Designing a Small Binder for an Eisenbergiella Response Regulator

The target was a response regulator from Eisenbergiella, or possibly one domain of it. The site covered a strand, the neighboring loops and the helices on either side, with charged residues scattered among hydrophobic ones.

The target sequence was: MEVVIFYDKEAEWYKQCMSEPETDCRLYFRPWEKVYENEWLEEGGPSLAAVVVNGAAGMNCCHEIRKRSRGLPVLWVSDQEGFLAESRRIPVQEFWTQPVSCRLLKRIIQCMLAEYRKSRPSG

The starting binder, a helical miniprotein of 91 residues, was: GLMKQLRKVAKEAAKKVGKKKISKKELKKEIQKQLNKHLDKLPEKSFKEKMKAMKEAKREYGYASAHDYAVNAILKILREEYGFEVLEDGQ

All structures and outcomes here were computed, so experiments might tell a different story. Each variant was compared with its parent, the best design up to that point. Mutated residues always belong to the binder, and the partners they touch belong to the target.

We begin with Asp40Glu, Gly62Val and Asp68Ile. Asp40 formed a salt bridge with Arg103 and a hydrogen bond with Ser101, Gly62's backbone bonded to Arg88, and Asp68 rested on Leu84. Judged against the parent, this variant's predicted hold was far looser. Ile68 added contacts with Glu81 and Phe95, and Val62 kept the backbone bond. The longer Glu40 lost the salt bridge, however, suggesting that charge alone was not enough there.

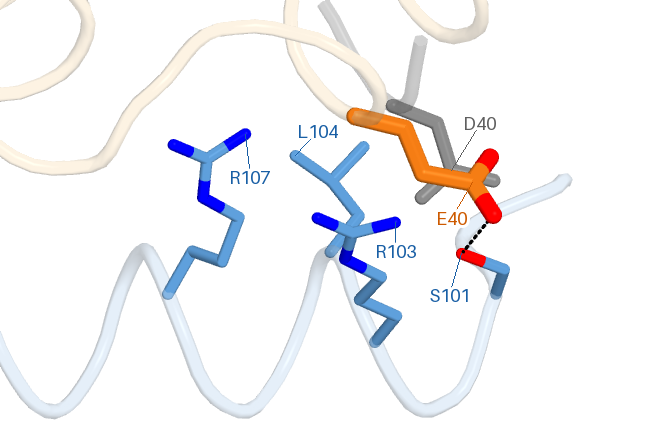
Asp40Glu is shown near Ser101, Arg103 and Arg107, with the old side chain gray, the new one orange and target residues blue. Each close-up shows one of several predicted models, with close polar atoms joined by dashes; the text counts only contacts that most of the models share.

Next came Lys28Glu and Asn36Pro. Lys28 paired with Glu81, while Asn36 hydrogen-bonded to the backbone of Thr97 and Pro99. When it came to these mutations, modelled binding got much worse, and no reliable arrangement emerged. Glu28 would have faced a like charge, and proline tends to break helices, so either could have been responsible.

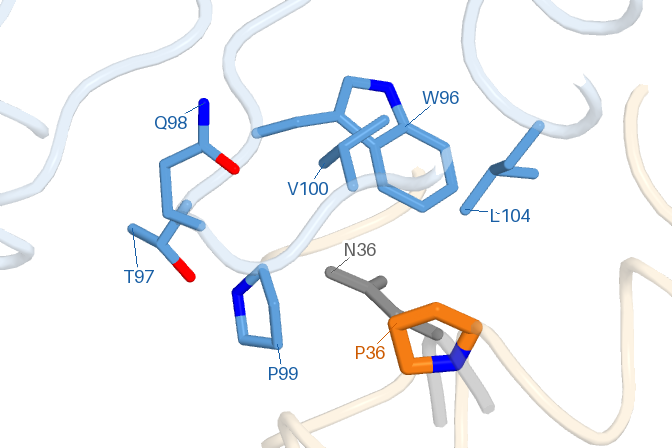
Asn36Pro is shown with target Trp96, Thr97, Pro99 and Leu104.

Another variant combined Met3Glu, Lys55Tyr and Asn72Gln. Only Lys55 had a steady partner, forming a salt bridge with Glu115. Carrying these mutations, the binder was predicted to attach more firmly. Tyr55 lay against Glu94, Cys111 and Glu115, while Glu3 and Gln72 made no lasting contact. A ring may have covered this patch better than a flexible lysine, though that mutation was not tried alone. All three were carried forward in the new parent.

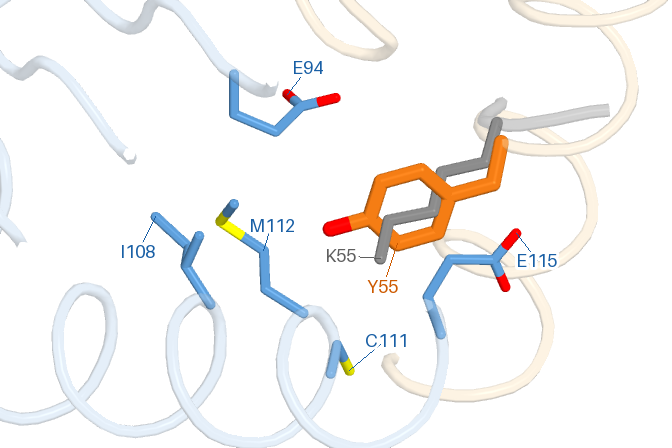
Lys55Tyr is shown with target Glu94, Cys111 and Glu115.

Then came Lys28Arg, Gln32Val and Asp68Asn. Lys28 paired with Glu81, Gln32 touched Glu81 and hydrogen-bonded to Thr97, and Asp68 met Leu84. This variant probably bound about as strongly as the parent, by prediction, and was not adopted. Arg28 preserved the salt bridge, Asn68 still met Leu84, and Val32 touched Thr97 without bonding to it. This edge of the site seemed tolerant, unless gains and losses cancelled.

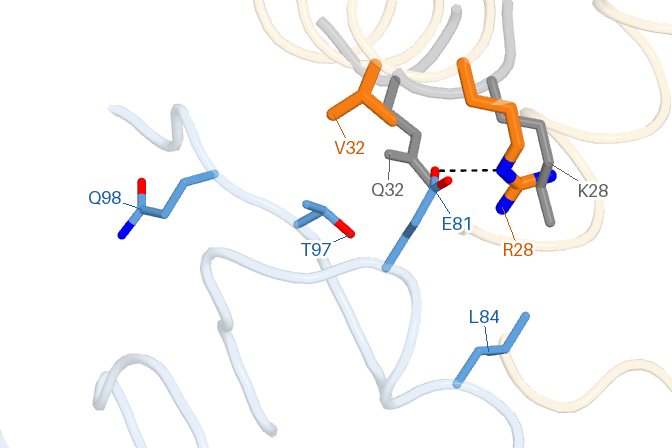
Gln32Val and Lys28Arg are shown with target Glu81 and Thr97.

Consider Leu39Phe, Tyr55Pro and Asp68Asn. Leu39 leaned on Trp96, Tyr55 covered the Cys111 patch, and Asp68 touched Leu84. The prediction flagged a possible large loss of affinity, with no dependable placement of the binder. Since Asn68 had been tolerated before, suspicion fell on the proline within a helix or the bulkier Phe39.

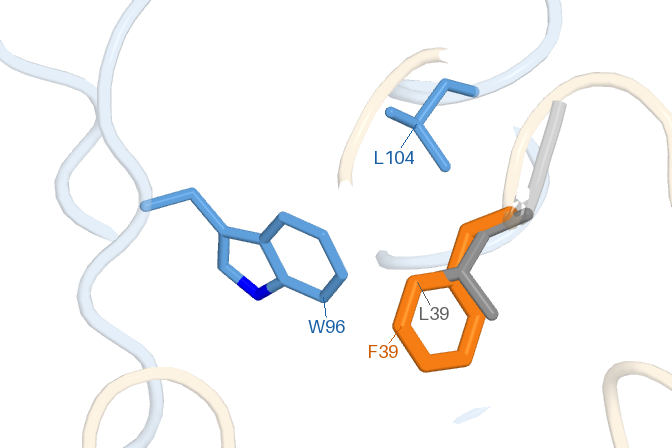
Leu39Phe is shown with target Trp96 and Leu104.

The next mutations were Phe47Glu, Gly62Val and Tyr63Arg. Phe47 sat against Leu104, Arg107 and Cys111, while the loop residues Gly62 and Tyr63 bonded to and grazed Arg88, respectively. If tested, this variant was expected to finish far behind the parent. Its position on the target was uncertain. Putting a charge on a largely hydrophobic patch was a plausible cause, although the loop mutations could also have contributed.

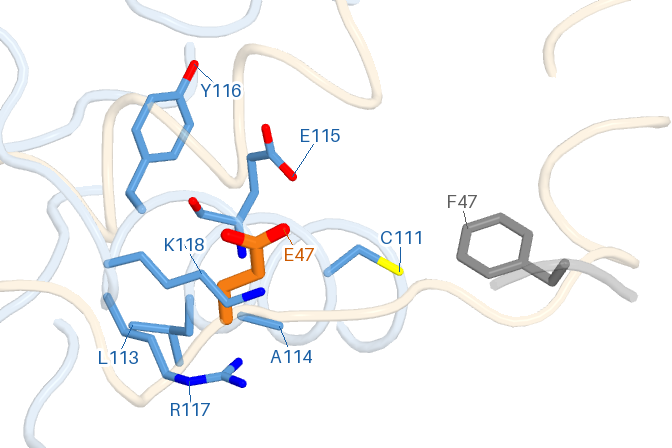
Phe47Glu is shown with the variant overlaid on the earlier design's pose, alongside target Cys111, Glu115 and Tyr116.

We turn to Asn36Leu, Ala64Phe and Asp68Ile. Asn36 bonded to the backbone of Thr97 and Pro99, Ala64 touched Arg88, and Asp68 touched Leu84. Against the parent, the computed grip was much looser. Phe64 still met Arg88 and Ile68 reached Phe95, but Leu36 could not hydrogen-bond, and Asp40's salt bridge disappeared. Added hydrophobic surface apparently did not replace those polar links.

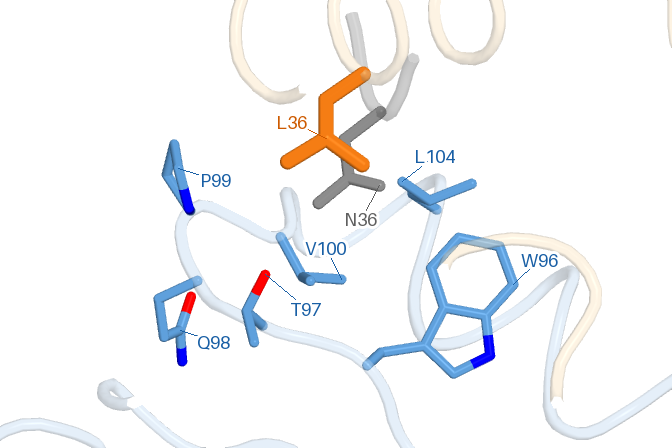
Asn36Leu is shown with target Trp96, Thr97 and Pro99.

Asp40Phe and Ala64Leu replaced the aspartate that engaged Ser101 and Arg103, and the alanine beside Arg88. With this pair, predicted binding got much worse. Leu64 reached no new partner. Phe40 lay against Ser101 and Arg103 but offered neither a charge nor a side-chain hydrogen bond, a likely cost at so polar a spot.

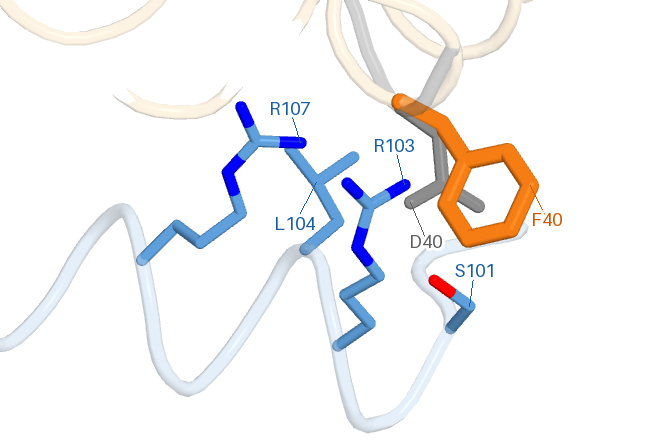
Asp40Phe is shown with target Ser101, Arg103 and Arg107.

Asp40Asn, Lys41Glu and Phe47Ile came together. Asp40 and, faintly, Lys41 met Arg103, while Phe47 spanned Leu104, Arg107 and Cys111. So altered, the binder was expected to attach far less firmly. Asn40 kept the Ser101 bond without the salt bridge, Glu41 had no steady partner, and Ile47 fell short of Cys111. Both the lost charge and the lost ring may have mattered.

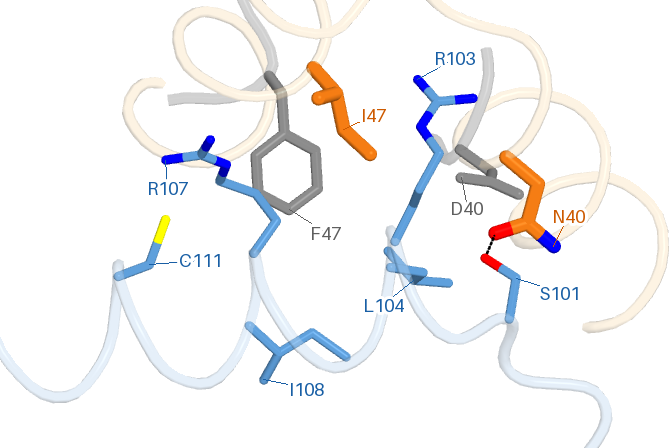
Asp40Asn and Phe47Ile are shown with target Ser101, Arg103, Leu104 and Cys111.

Now take Tyr55Glu, Arg59Lys and Ser65Lys. Tyr55 lay across Glu94, Cys111 and Glu115, Arg59 paired with Glu115, and Ser65 bonded to the backbone of Phe95. In the model, this variant probably bound far less strongly. Glu55 sat close to the like-charged Glu94, and neither lysine found a stable partner. Repulsion likely compounded the missing contacts.

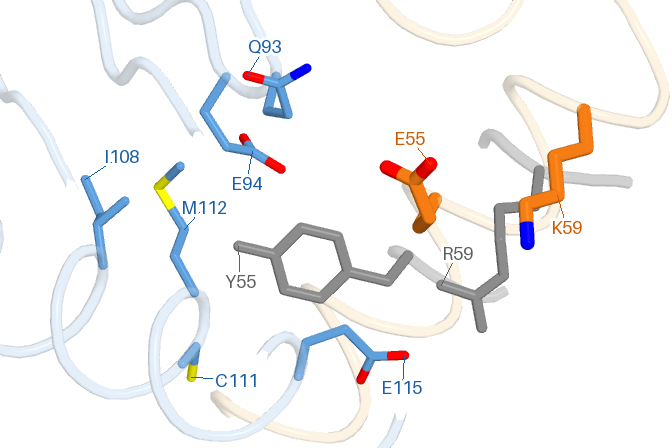
Tyr55Glu and Arg59Lys are shown with target Glu94, Cys111 and Glu115.

Lys58Arg was paired with Ala66Val. Lys58 linked Glu94, Tyr116 and the backbone of Gln93, and Ala66's backbone bonded to Glu94. Here the computed warning was of a possible steep drop in affinity. Val66 kept its bond, but Arg58 lost the Glu94 salt bridge and only brushed the other partners. Arginine's broad tip perhaps fitted poorly where lysine's compact one had served.

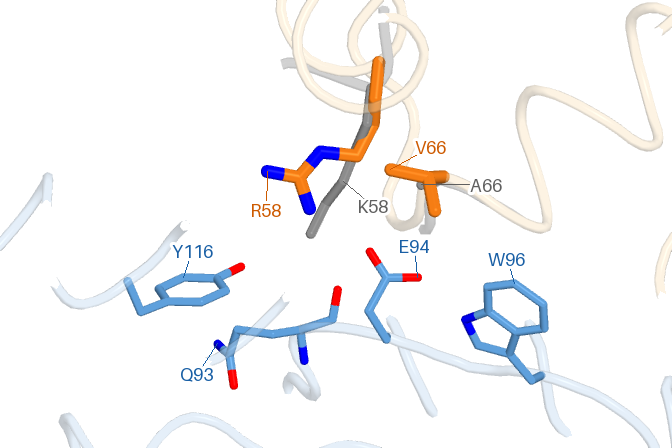
Lys58Arg and Ala66Val are shown with target Gln93, Glu94 and Tyr116.

Leu39Trp and Phe47Val changed the residues resting on Trp96 and on the helix bearing Leu104, Arg107 and Cys111. Put to a test, the variant was predicted to trail the parent badly. Trp39 still met Trp96, but Val47 retained only Arg107. The smaller side chain probably left hydrophobic surface uncovered, and tryptophan may have crowded its surroundings.

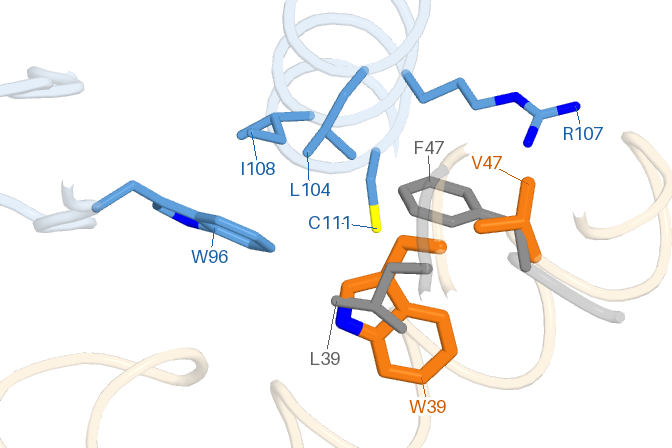
Leu39Trp and Phe47Val are shown with target Trp96, Leu104, Arg107 and Cys111.

Asn36Phe and Asp40Ser altered neighbors on one helix, which had bonded to the Thr97 and Pro99 backbone and to Ser101 and Arg103. Beside the parent's, this variant's modelled hold was far weaker. Phe36 pressed on Trp96, Pro99 and Leu104, and Ser40 kept only a backbone bond to Arg107. Gln32 picked up backbone bonds, but these seemingly could not compensate.

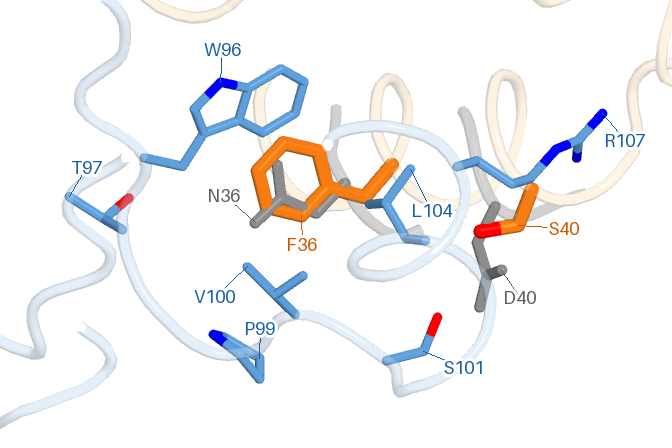
Asn36Phe and Asp40Ser are shown with target Trp96, Thr97, Pro99 and Ser101.

Next were Asp40Gln, Lys41Arg and Tyr63Leu. Asp40 paired with Arg103, while Lys41 and Tyr63 just grazed Arg103 and Arg88, respectively. For this set, predicted binding got worse. Gln40 preserved the Ser101 and backbone bonds but not the salt bridge, and the other two made no steady contact. The missing charge pair was again a reasonable suspect.

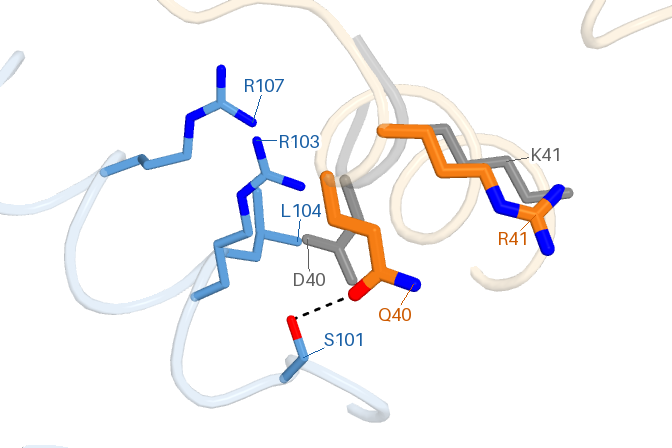
Asp40Gln and Lys41Arg are shown with target Ser101, Arg103 and Arg107.

Lys41Asp and His67Asp replaced a residue skimming Arg103 and one resting on Trp96. With these aspartates, the binder was expected to attach much less firmly. Asp41 had no steady partner, and Asp67 stayed by Trp96 and bonded to Thr97's backbone, while Asp40 lost its salt bridge. A charge beside tryptophan may have been costly, but the contacts left the cause unsettled.

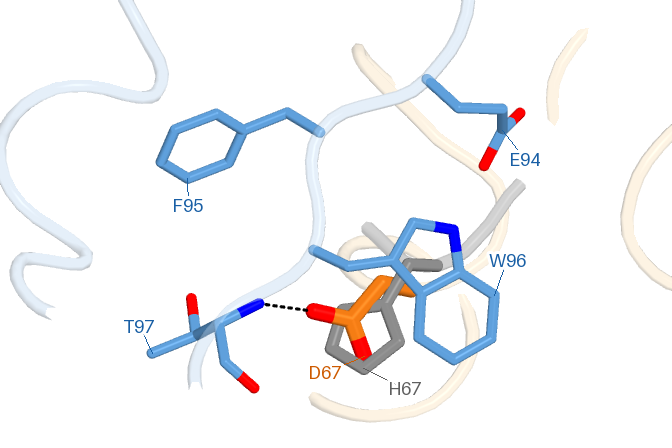
His67Asp is shown with target Phe95, Trp96 and Thr97.

Tyr55Arg and Ala66Val changed the ring over Cys111 and the alanine whose backbone met Glu94. This variant probably bound less strongly, according to the prediction. Arg55 formed a salt bridge with Glu115 but left Glu94 and Cys111, while Val66 added packing against Glu94 and Trp96. The result fitted a preference for a ring at 55, though valine could have shared the blame.

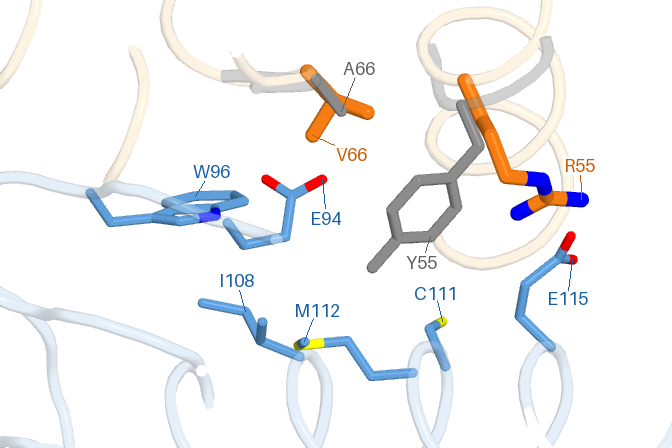
Tyr55Arg and Ala66Val are shown with target Glu94, Trp96, Cys111 and Glu115.

Then came Tyr55Phe and Glu60Arg. Tyr55 contacted Glu94, Cys111 and Glu115, whereas Glu60 had no regular partner. The model signalled a possible gain in affinity. Phe55 kept those contacts and added Met112, so shedding the hydroxyl may have suited this hydrophobic patch. Arg60 made no steady contact, but could have helped through its charge. Both mutations passed into the new parent.

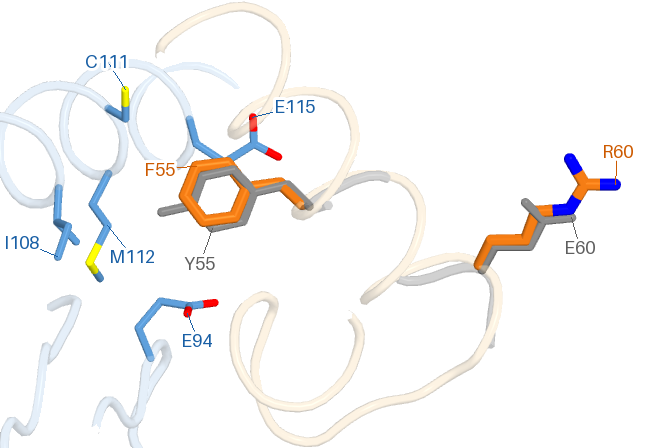
Tyr55Phe and Glu60Arg are shown with target Glu94, Cys111, Met112 and Glu115.

Leu42Met, Phe55Leu and Ser65Val were also tried. Leu42's backbone bonded to Arg103 and Arg107, Phe55 covered Cys111 and Met112, and Ser65 bonded to Phe95's backbone. In a test, this variant was expected to land far behind the parent. Leu55 kept the ring's partners and added Tyr116, but Met42 lost the Arg103 bond and Val65 lost steady contact altogether. The missing hydrogen bonds offered the clearest explanation.

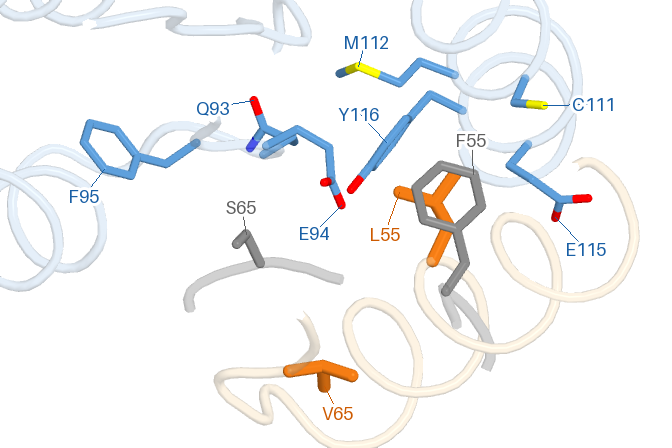
Phe55Leu and Ser65Val are shown with target Glu94, Phe95, Cys111 and Met112.

The best design overall was therefore the Tyr55Phe and Glu60Arg variant. It differed from the start by Met3Glu, Lys55Phe, Glu60Arg and Asn72Gln, and was predicted to bind far better, with a confidently modelled interface.

Its sequence was: GLEKQLRKVAKEAAKKVGKKKISKKELKKEIQKQLNKHLDKLPEKSFKEKMKAMFEAKRRYGYASAHDYAVQAILKILREEYGFEVLEDGQ

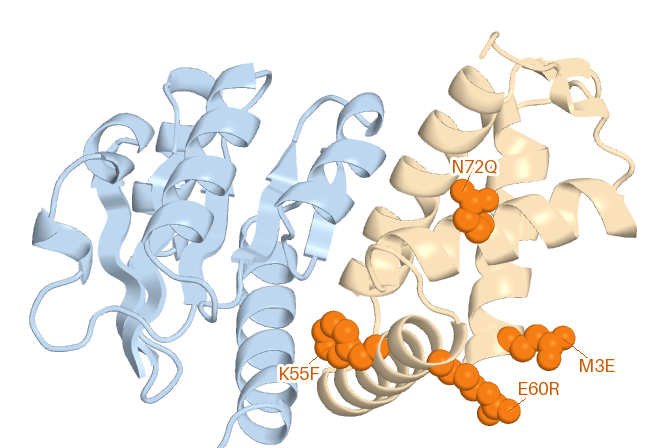
The final complex is shown with the target pale blue, the binder pale orange and side chains that differ from the start as orange spheres.

So what did this target want? Mutations always came in groups, so the lessons for single positions remain inferences. The predictions favored aromatic rings at binder positions 47 and 55, ideally phenylalanines, covering the target helix from Leu104 to Met112. Leu39, Met51 and His67 gathered around target Trp96.

Around that core, they favored precisely sized polar side chains: Asn36 for the backbone of Thr97 and Pro99, Asp40 for Ser101 and Arg103, Lys58 for Glu94, Arg59 for Glu115, and Ser65 for the backbone of Phe95. Positions 28, 32 and 68 appeared to allow some substitution. The predictions argued against prolines in the contacting helices, acids facing the target's glutamates, a smaller or charged residue at 47, and trading well-placed hydrogen bonds or the Asp40 salt bridge for hydrophobic bulk.